# A helical minibinder against a PadR-family regulator, change by change

The starting design is a 63-residue minibinder that rests its second and third helices against a PadR-family transcriptional regulator from Micrococcales. All structures and effects described here are computed rather than measured, and may not reflect real binding.

Target sequence: MTDADPLWPTPWVRGAMGTALLAVLAEEPLHGYAIAERLAERGLGRPKGGSLYPLLNSLEQQGAIAASWSQGDSGPGRRTYRLTDVGRERLSRERDDWHRLVAALDPASPTAQIQEDAR

Starting design: MTKEEIVIEMVNRFVEERKDIGDEELLFDAAEEFIRKYIRPLGQELADLAWDRYDELLDELKQ

Predicted structure:
Amino acid sequence: MTDADPLWPTPWVRGAMGTALLAVLAEEPLHGYAIAERLAERGLGRPKGGSLYPLLNSLEQQGAIAASWSQGDSGPGRRTYRLTDVGRERLSRERDDWHRLVAALDPASPTAQIQEDAR
Amino acid sequence: MTKEEIVIEMVNRFVEERKDIGDEELLFDAAEEFIRKYIRPLGQELADLAWDRYDELLDELKQ
Repeated sequence: MTDADPLWPTPWVRGAMGTALLAVLAEEPLHGYAIAERLAERGLGRPKGGSLYPLLNSLEQQGAIAASWSQGDSGPGRRTYRLTDVGRERLSRERDDWHRLVAALDPASPTAQIQEDAR
Repeated sequence: MTKEEIVIEMVNRFVEERKDIGDEELLFDAAEEFIRKYIRPLGQELADLAWDRYDELLDELKQ
């Protein structure tokens, strides 16, 4: 795996990182290193530990994600994070809010006007 | 020595003793356990500092 530069300015990535973490974990449970890889794949850059772990801890304290310990058969156990039901609802609300923010920035945008076909 | 300086020295030593691992994922997992066990009980602000220092050291090793 290689580090990838983010596609967006740093302030935008910081503002979106919480929503992006929830979105990544909605796909499957992951440990911290894998979460960083998935964020990089989404064009948000690979966060370092100093960015990633304070946010994971905050989301866990708020009940949006939960951690469990997974025993590796031939390696060390690792802490795996998963999205809770609270986190799934939060992700849905945050996605809606991001669309509303886009509408505030560009009210003529097709994305701002249409979510009726969303699956 | 301040608490911040002590934490920085703890992270310096942690990385120095383990820089031969050669497996970035394994080192990252070990750092998470180390910080959680020995530094986070001292306060979240110090744990955040520890992660910042770890990231800085890893950048230096990679050049």

Helix 2 provides most of the interface. Its E24 and E25 lean on target Y33, with E25 also forming a hydrogen bond to target H31 and a salt bridge to target R78. Binder F28 sits among the target's G32, Y33, G49 and Y53, and binder E32 hydrogen-bonds to target Y53 and Y81. Farther along, binder R36 lies against target R79, and binder R40 hydrogen-bonds to target N57.

On helix 3, W51 covers target G49, G50 and Y53. Binder D55 hydrogen-bonds to the backbone of those glycines, and binder D59 pairs with target K48. This design is the first baseline, and a mutant replaces the baseline only by ranking above it.

## F to K at position 28, D to W at position 59

In the prediction, this pair appears detrimental to binding. The mutant has no reliable pose, so we can reason only from the old contacts. Lysine would put a charge where phenylalanine lies between target Y33 and Y53, and tryptophan cannot keep the salt bridge to target K48. Either could be responsible.

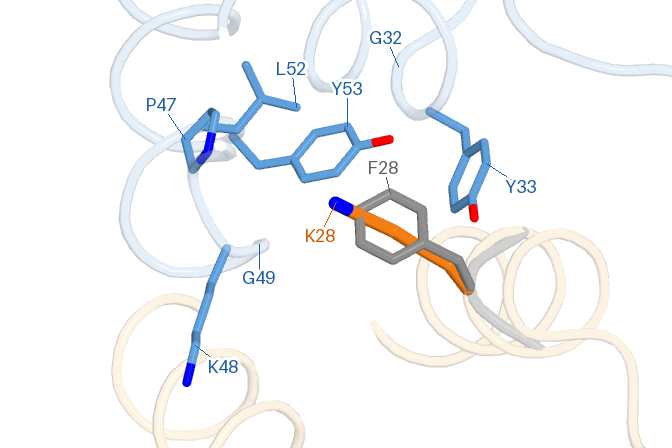
F to K at position 28, overlaid on the baseline pose near target Y33, G49 and Y53, with the old side chain gray, the new one orange and target residues blue. Each close-up shows one of several predicted models, with close polar atoms joined by dashes; the text goes by what most predictions agree on, which may be fewer bonds.

## F to L at position 28, E to M at position 32

For this mutant, the predicted affinity declines, and its placement on the target is uncertain. Leucine keeps position 28 hydrophobic but has a branched shape. Methionine lacks the carboxylate that accepts hydrogen bonds from target Y53 and Y81, a plausible cost that cannot be separated from the leucine's effect.

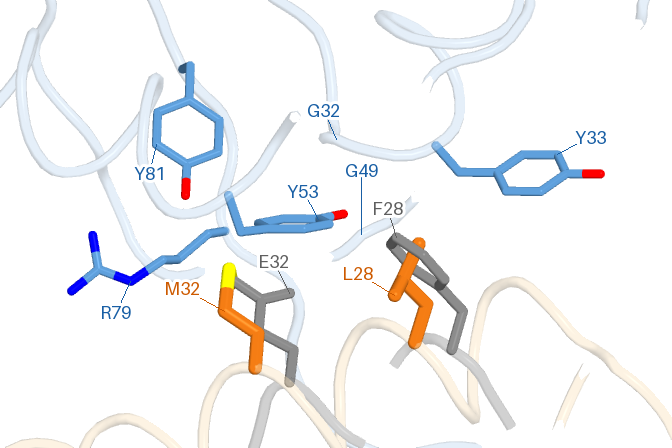
F to L at position 28 and E to M at position 32, with target Y33, Y53, R79 and Y81.

## E to W at position 25

Under this single change, binding is expected to be worse. No dependable complex emerges, but the glutamate's partners suggest a reason. Target H31 and R78 offer a polar, positively charged site, and a bulky neutral indole cannot replace the salt bridge there.

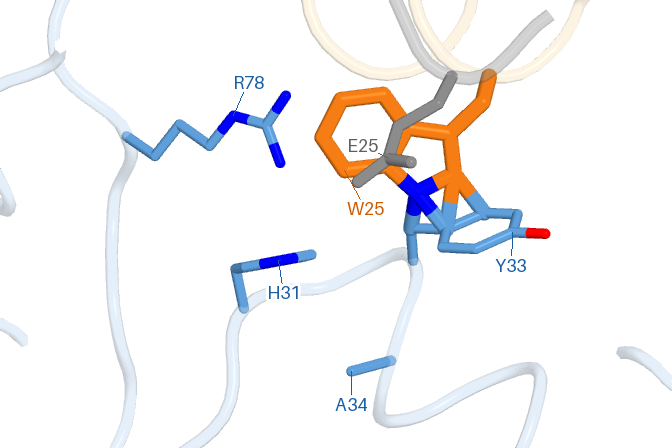
E to W at position 25, beside target H31, Y33 and R78.

## D to W at position 29, D to E at position 59

Carrying these changes, the modelled complex appears less stable than the baseline, and the binder finds no clear pose. Binder D29 only grazes target H31 and R78, but tryptophan may crowd that polar corner. Glutamate at 59 keeps the charge facing target K48, though with a different reach.

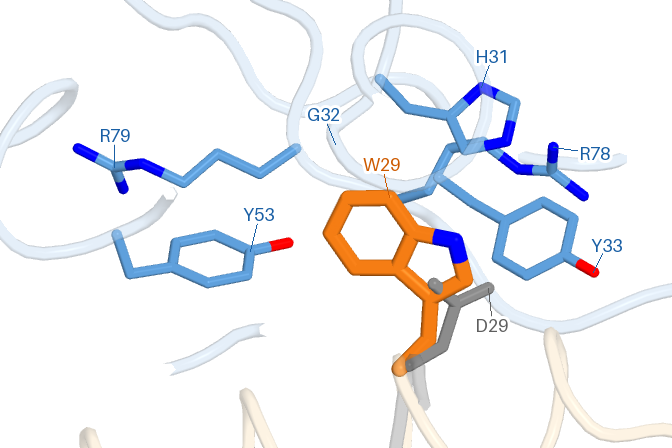
D to W at position 29, overlaid on the baseline pose near target H31, Y33 and R78.

## E to Y at position 32, D to Y at position 52

The two tyrosines are predicted to harm binding, and they leave the docking unresolved. Binder D52 hardly reaches target G50, whereas binder E32 is hydrogen-bonded to target Y53 and Y81. Losing that glutamate is the more obvious suspect, although added bulk at either position could contribute.

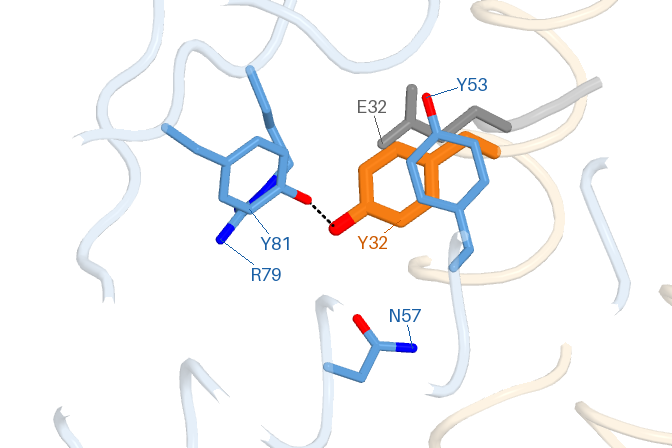
E to Y at position 32, with target Y53, N57, R79 and Y81.

## R to H at position 36

For the histidine mutant, the computed affinity improves greatly. Arginine holds its positive charge close to target R79. Histidine, mostly neutral, still rests against R79 and also packs against and hydrogen-bonds to target W69. The gain probably comes from relieving repulsion while placing a ring beside the indole.

Elsewhere, binder L26 meets target P76, and binder R40 forms a salt bridge with target E60 while drawing near the like-charged R79. Binder W51 loses touch with target G50. This mutant becomes the baseline.

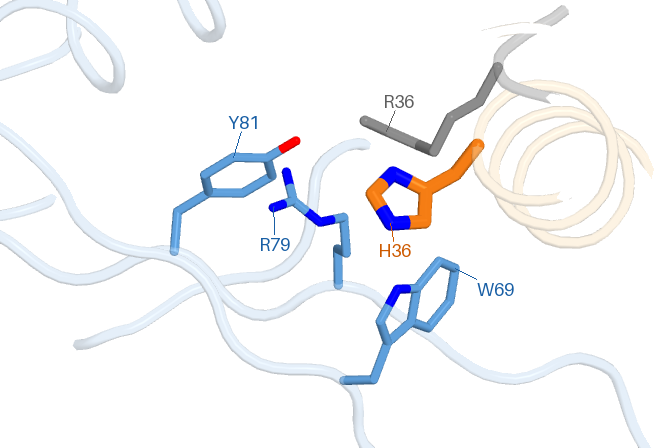
R to H at position 36, beside target W69, R79 and Y81.

## D to S at position 48, D to E at position 55

With these changes, predicted binding is worse. Binder D48 rests on target P54, which the smaller serine scarcely reaches. Glutamate at 55 keeps the hydrogen bond to the target's G49 backbone but loses that to G50, and binder D59 loses its salt bridge to target K48. Binder Q44 also shifts from target N57 to P54. Together these suggest a less well seated helix 3.

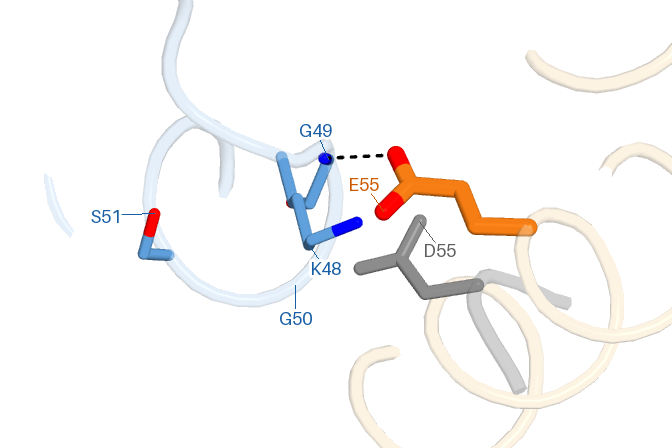
D to E at position 55, with target K48, G49, G50 and S51.

## D to L at position 48, D to E at position 55

With this pair, the predicted complex appears far less stable than the baseline, and no trustworthy pose remains. The previous mutant shares the glutamate, so the steeper fall points to leucine being less suitable than serine at 48. Perhaps its branched bulk fits poorly against target P54.

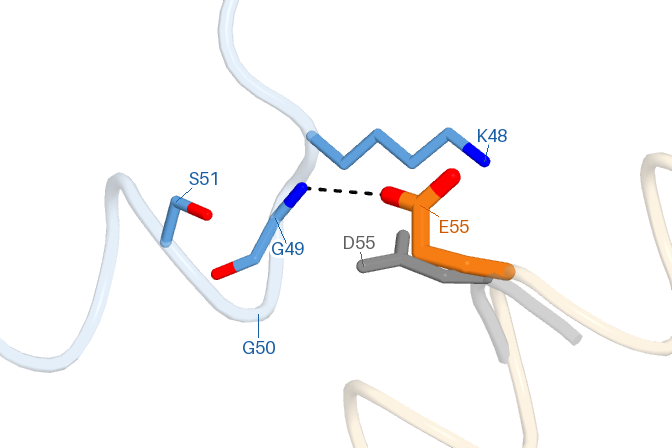
D to E at position 55, beside the target stretch from K48 to S51.

## E to F at position 25, H to V at position 36

This combination appears highly detrimental to modelled binding. The binder cannot be placed with confidence, but both changes remove useful chemistry. Phenylalanine has no charge to offer target R78, and valine has neither the ring nor the hydrogen bond that histidine presents to target W69.

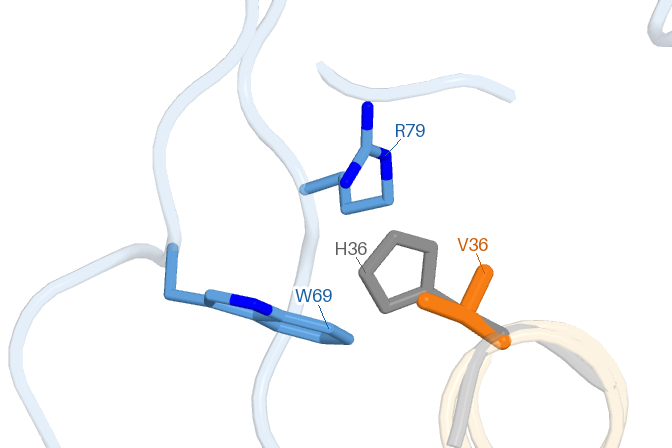
H to V at position 36, with target W69 and R79.

## F to M at position 28, D to N at position 48

Here the predicted affinity improves. Both residues keep their predecessors' partners, methionine against target Y33 and Y53 and asparagine against target P54. The differences lie nearby: binder E25 now packs against target H31, binder D29 hydrogen-bonds to it, and binder E32 takes over from H36 in touching target R79.

Flexible methionine may let helix 2 settle more closely, though the asparagine could also contribute. Both changes join H36 in the baseline.

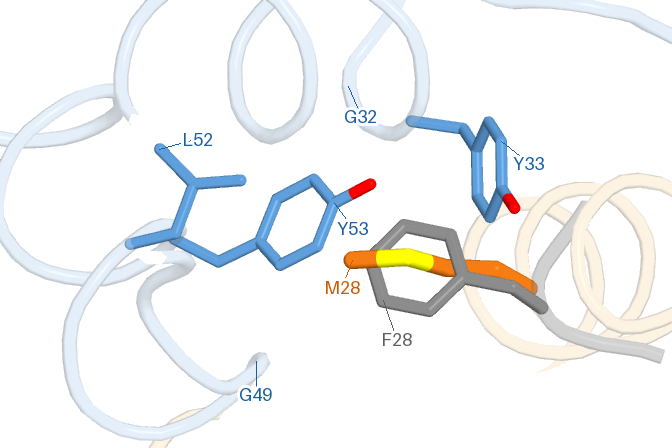
F to M at position 28, among target G32, Y33, G49, L52 and Y53.

## M to F at position 28, A to F at position 31

Under these two changes, computed binding is worse. The restored F28 still lies against target Y33 and Y53, while binder position 31 makes no lasting target contact as either residue. The contacts just gained with target H31 and R79 revert, even though binder N48 remains. That supports a role for methionine in seating the helix, but an indirect effect of F31 is possible.

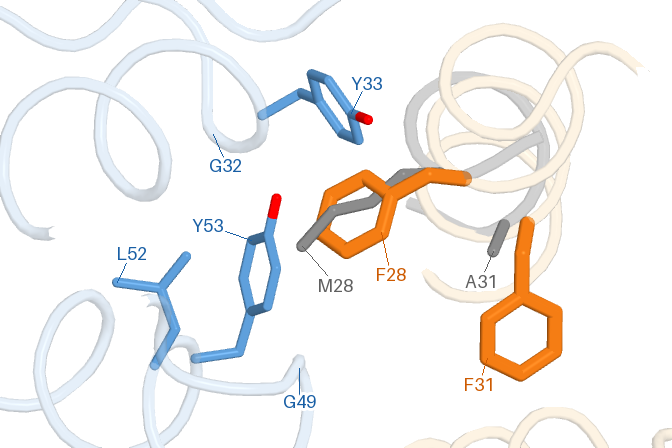
M to F at position 28 and A to F at position 31, with target Y33, G49 and Y53.

## E to Y at position 33, D to Y at position 55

Carrying both tyrosines, the complex is predicted to be much less stable than the baseline, with no well-defined arrangement. Both original acids hydrogen-bond to target backbone: binder E33 at G77, while lying against target W69 and P76, and binder D55 at G49 and G50. Glycine leaves the main chain accessible to a compact carboxylate, and a tyrosine probably cannot reproduce that fit.

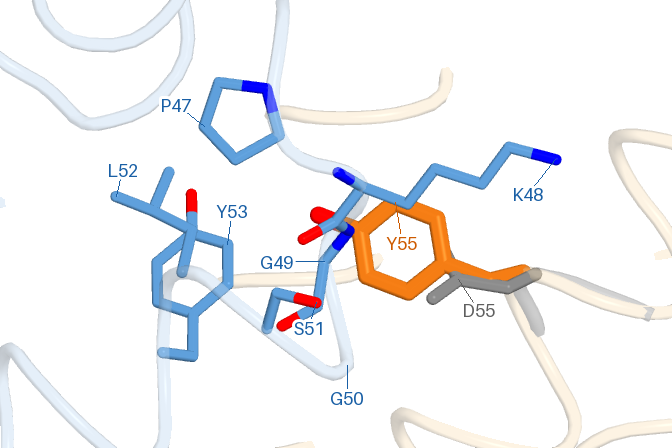
D to Y at position 55, overlaid on the baseline pose near target K48, G49 and G50.

## W to Y at position 51

This swap of aromatics appears strongly detrimental to predicted binding. Tyrosine touches target G49 and Y53 just as tryptophan does, so the local contacts do not explain the size of the drop. On helix 2, however, binder D29 loses its hydrogen bond to target H31, and binder E32 its bond to target Y53. The larger indole may help hold both helices in register with the target.

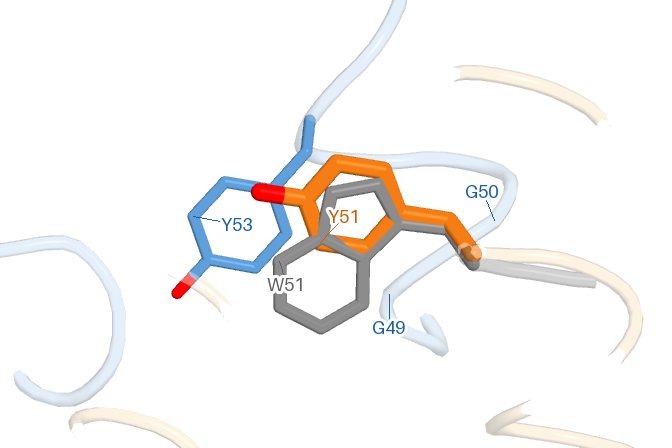
W to Y at position 51, with target G49, G50 and Y53.

## D to L at position 29, W to F at position 51

For this mutant, the expected affinity declines sharply. In the baseline, binder D29 hydrogen-bonds to target H31 and forms a salt bridge with target R78. Leucine merely packs against these and target P76, and binder E25 loses its own bridge to R78. Binder H36 gains a hydrogen bond to target R79 as E32 moves off it, evidently too little to compensate. Phenylalanine keeps the contacts with target G49 and Y53, but the previous mutant shows that this need not suffice.

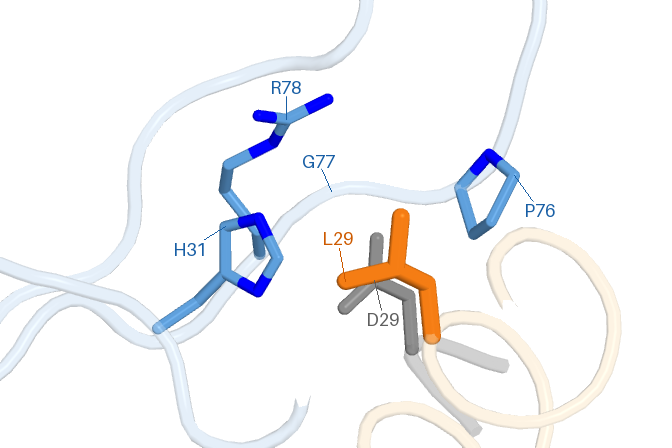
D to L at position 29, with target H31, P76, G77 and R78.

## E to D at positions 25 and 32

With both acids shortened, modelled binding is far worse, and the pose is undetermined. The charges are unchanged, so geometry is the likely issue. Aspartate may fall short of target H31 and R78 from position 25, of target Y53 and Y81 from position 32, or both.

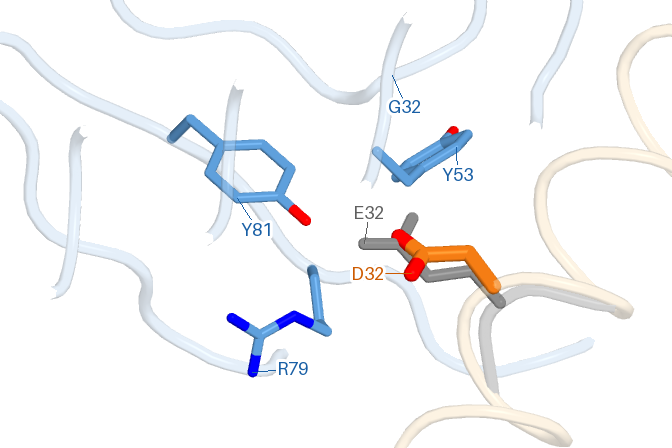
E to D at position 32, with target G32, Y53, R79 and Y81.

## M to G at position 28, D to I at position 29

The computed complex with these changes appears far less stable than the baseline. Glycine gives up the packing against target Y33 and Y53 and may also weaken the helix. Isoleucine touches target P76 and R78 but cannot make aspartate's polar bonds. Binder E25 lets go of target H31 and R78 too, suggesting that this whole end of helix 2 loosens.

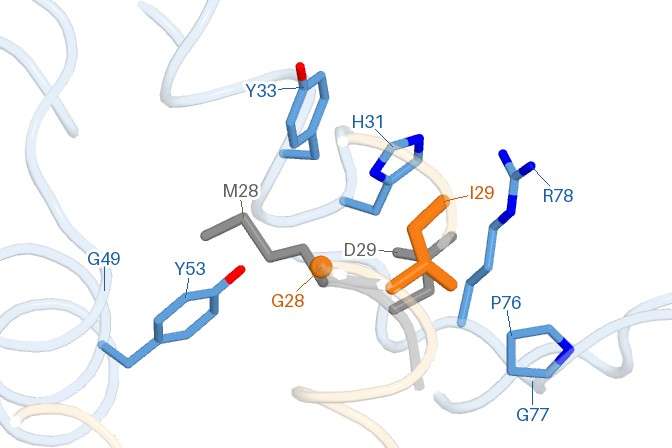
M to G at position 28 and D to I at position 29, with target H31, Y33, Y53, P76 and R78.

## H to F at position 36, D to V at position 52

In the prediction, this pair appears beneficial to binding. In the current baseline, binder H36 only packs against target W69, so there is no hydrogen bond to give up. Phenylalanine reaches both W69 and R79 on the target, as suits a neutral ring between an indole and an arginine. Valine, like the aspartate it replaces, only brushes target G50. The contacts point to position 36, but no mutant separates the two changes, and both are kept.

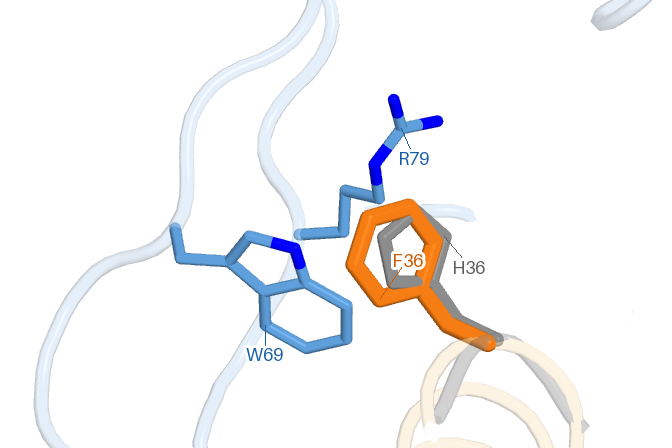
H to F at position 36, with target W69 and R79.

## The final design and what the target wants

This last mutant is the best overall, with predicted binding far better than the start's. It differs by F to M at position 28, R to F at position 36, D to N at position 48 and D to V at position 52, and its interface is modelled with confidence.

Final design: MTKEEIVIEMVNRFVEERKDIGDEELLMDAAEEFIFKYIRPLGQELANLAWVRYDELLDELKQ

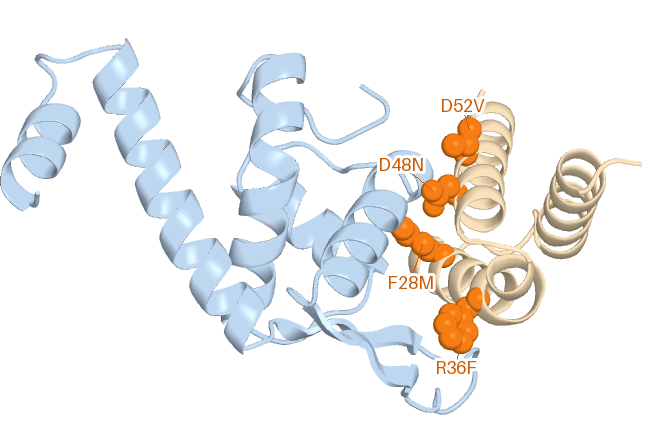
The final complex, with the target pale blue, the binder pale orange and side chains that differ from the start as orange spheres.

On helix 2, the predictions favor acids of the appropriate length around a hydrophobic residue. Binder E25 and D29 serve target H31 and R78, binder E32 reaches target Y53 and Y81, and binder E33 meets the target backbone at G77. Position 28 does best as methionine against target Y33 and Y53. The clearest gain comes at position 36, where an uncharged ring suits target W69 and R79 much better than arginine does.

On helix 3, they favor tryptophan at 51 over target G49 and Y53, aspartate at 55 for the target's G49 and G50 backbone, and aspartate at 59 for target K48. A modest polar residue such as asparagine at 48 suits target P54, and valine is acceptable at the peripheral position 52.

They disfavor a positive charge at 36, bulky or hydrophobic replacements for the bonded acids, and a smaller ring at 51. Even exchanges between aspartate and glutamate occur only in mutants that rank lower. The evidence is most direct at positions 25, 36 and 51, each changed alone, while the other preferences are inferred from paired changes.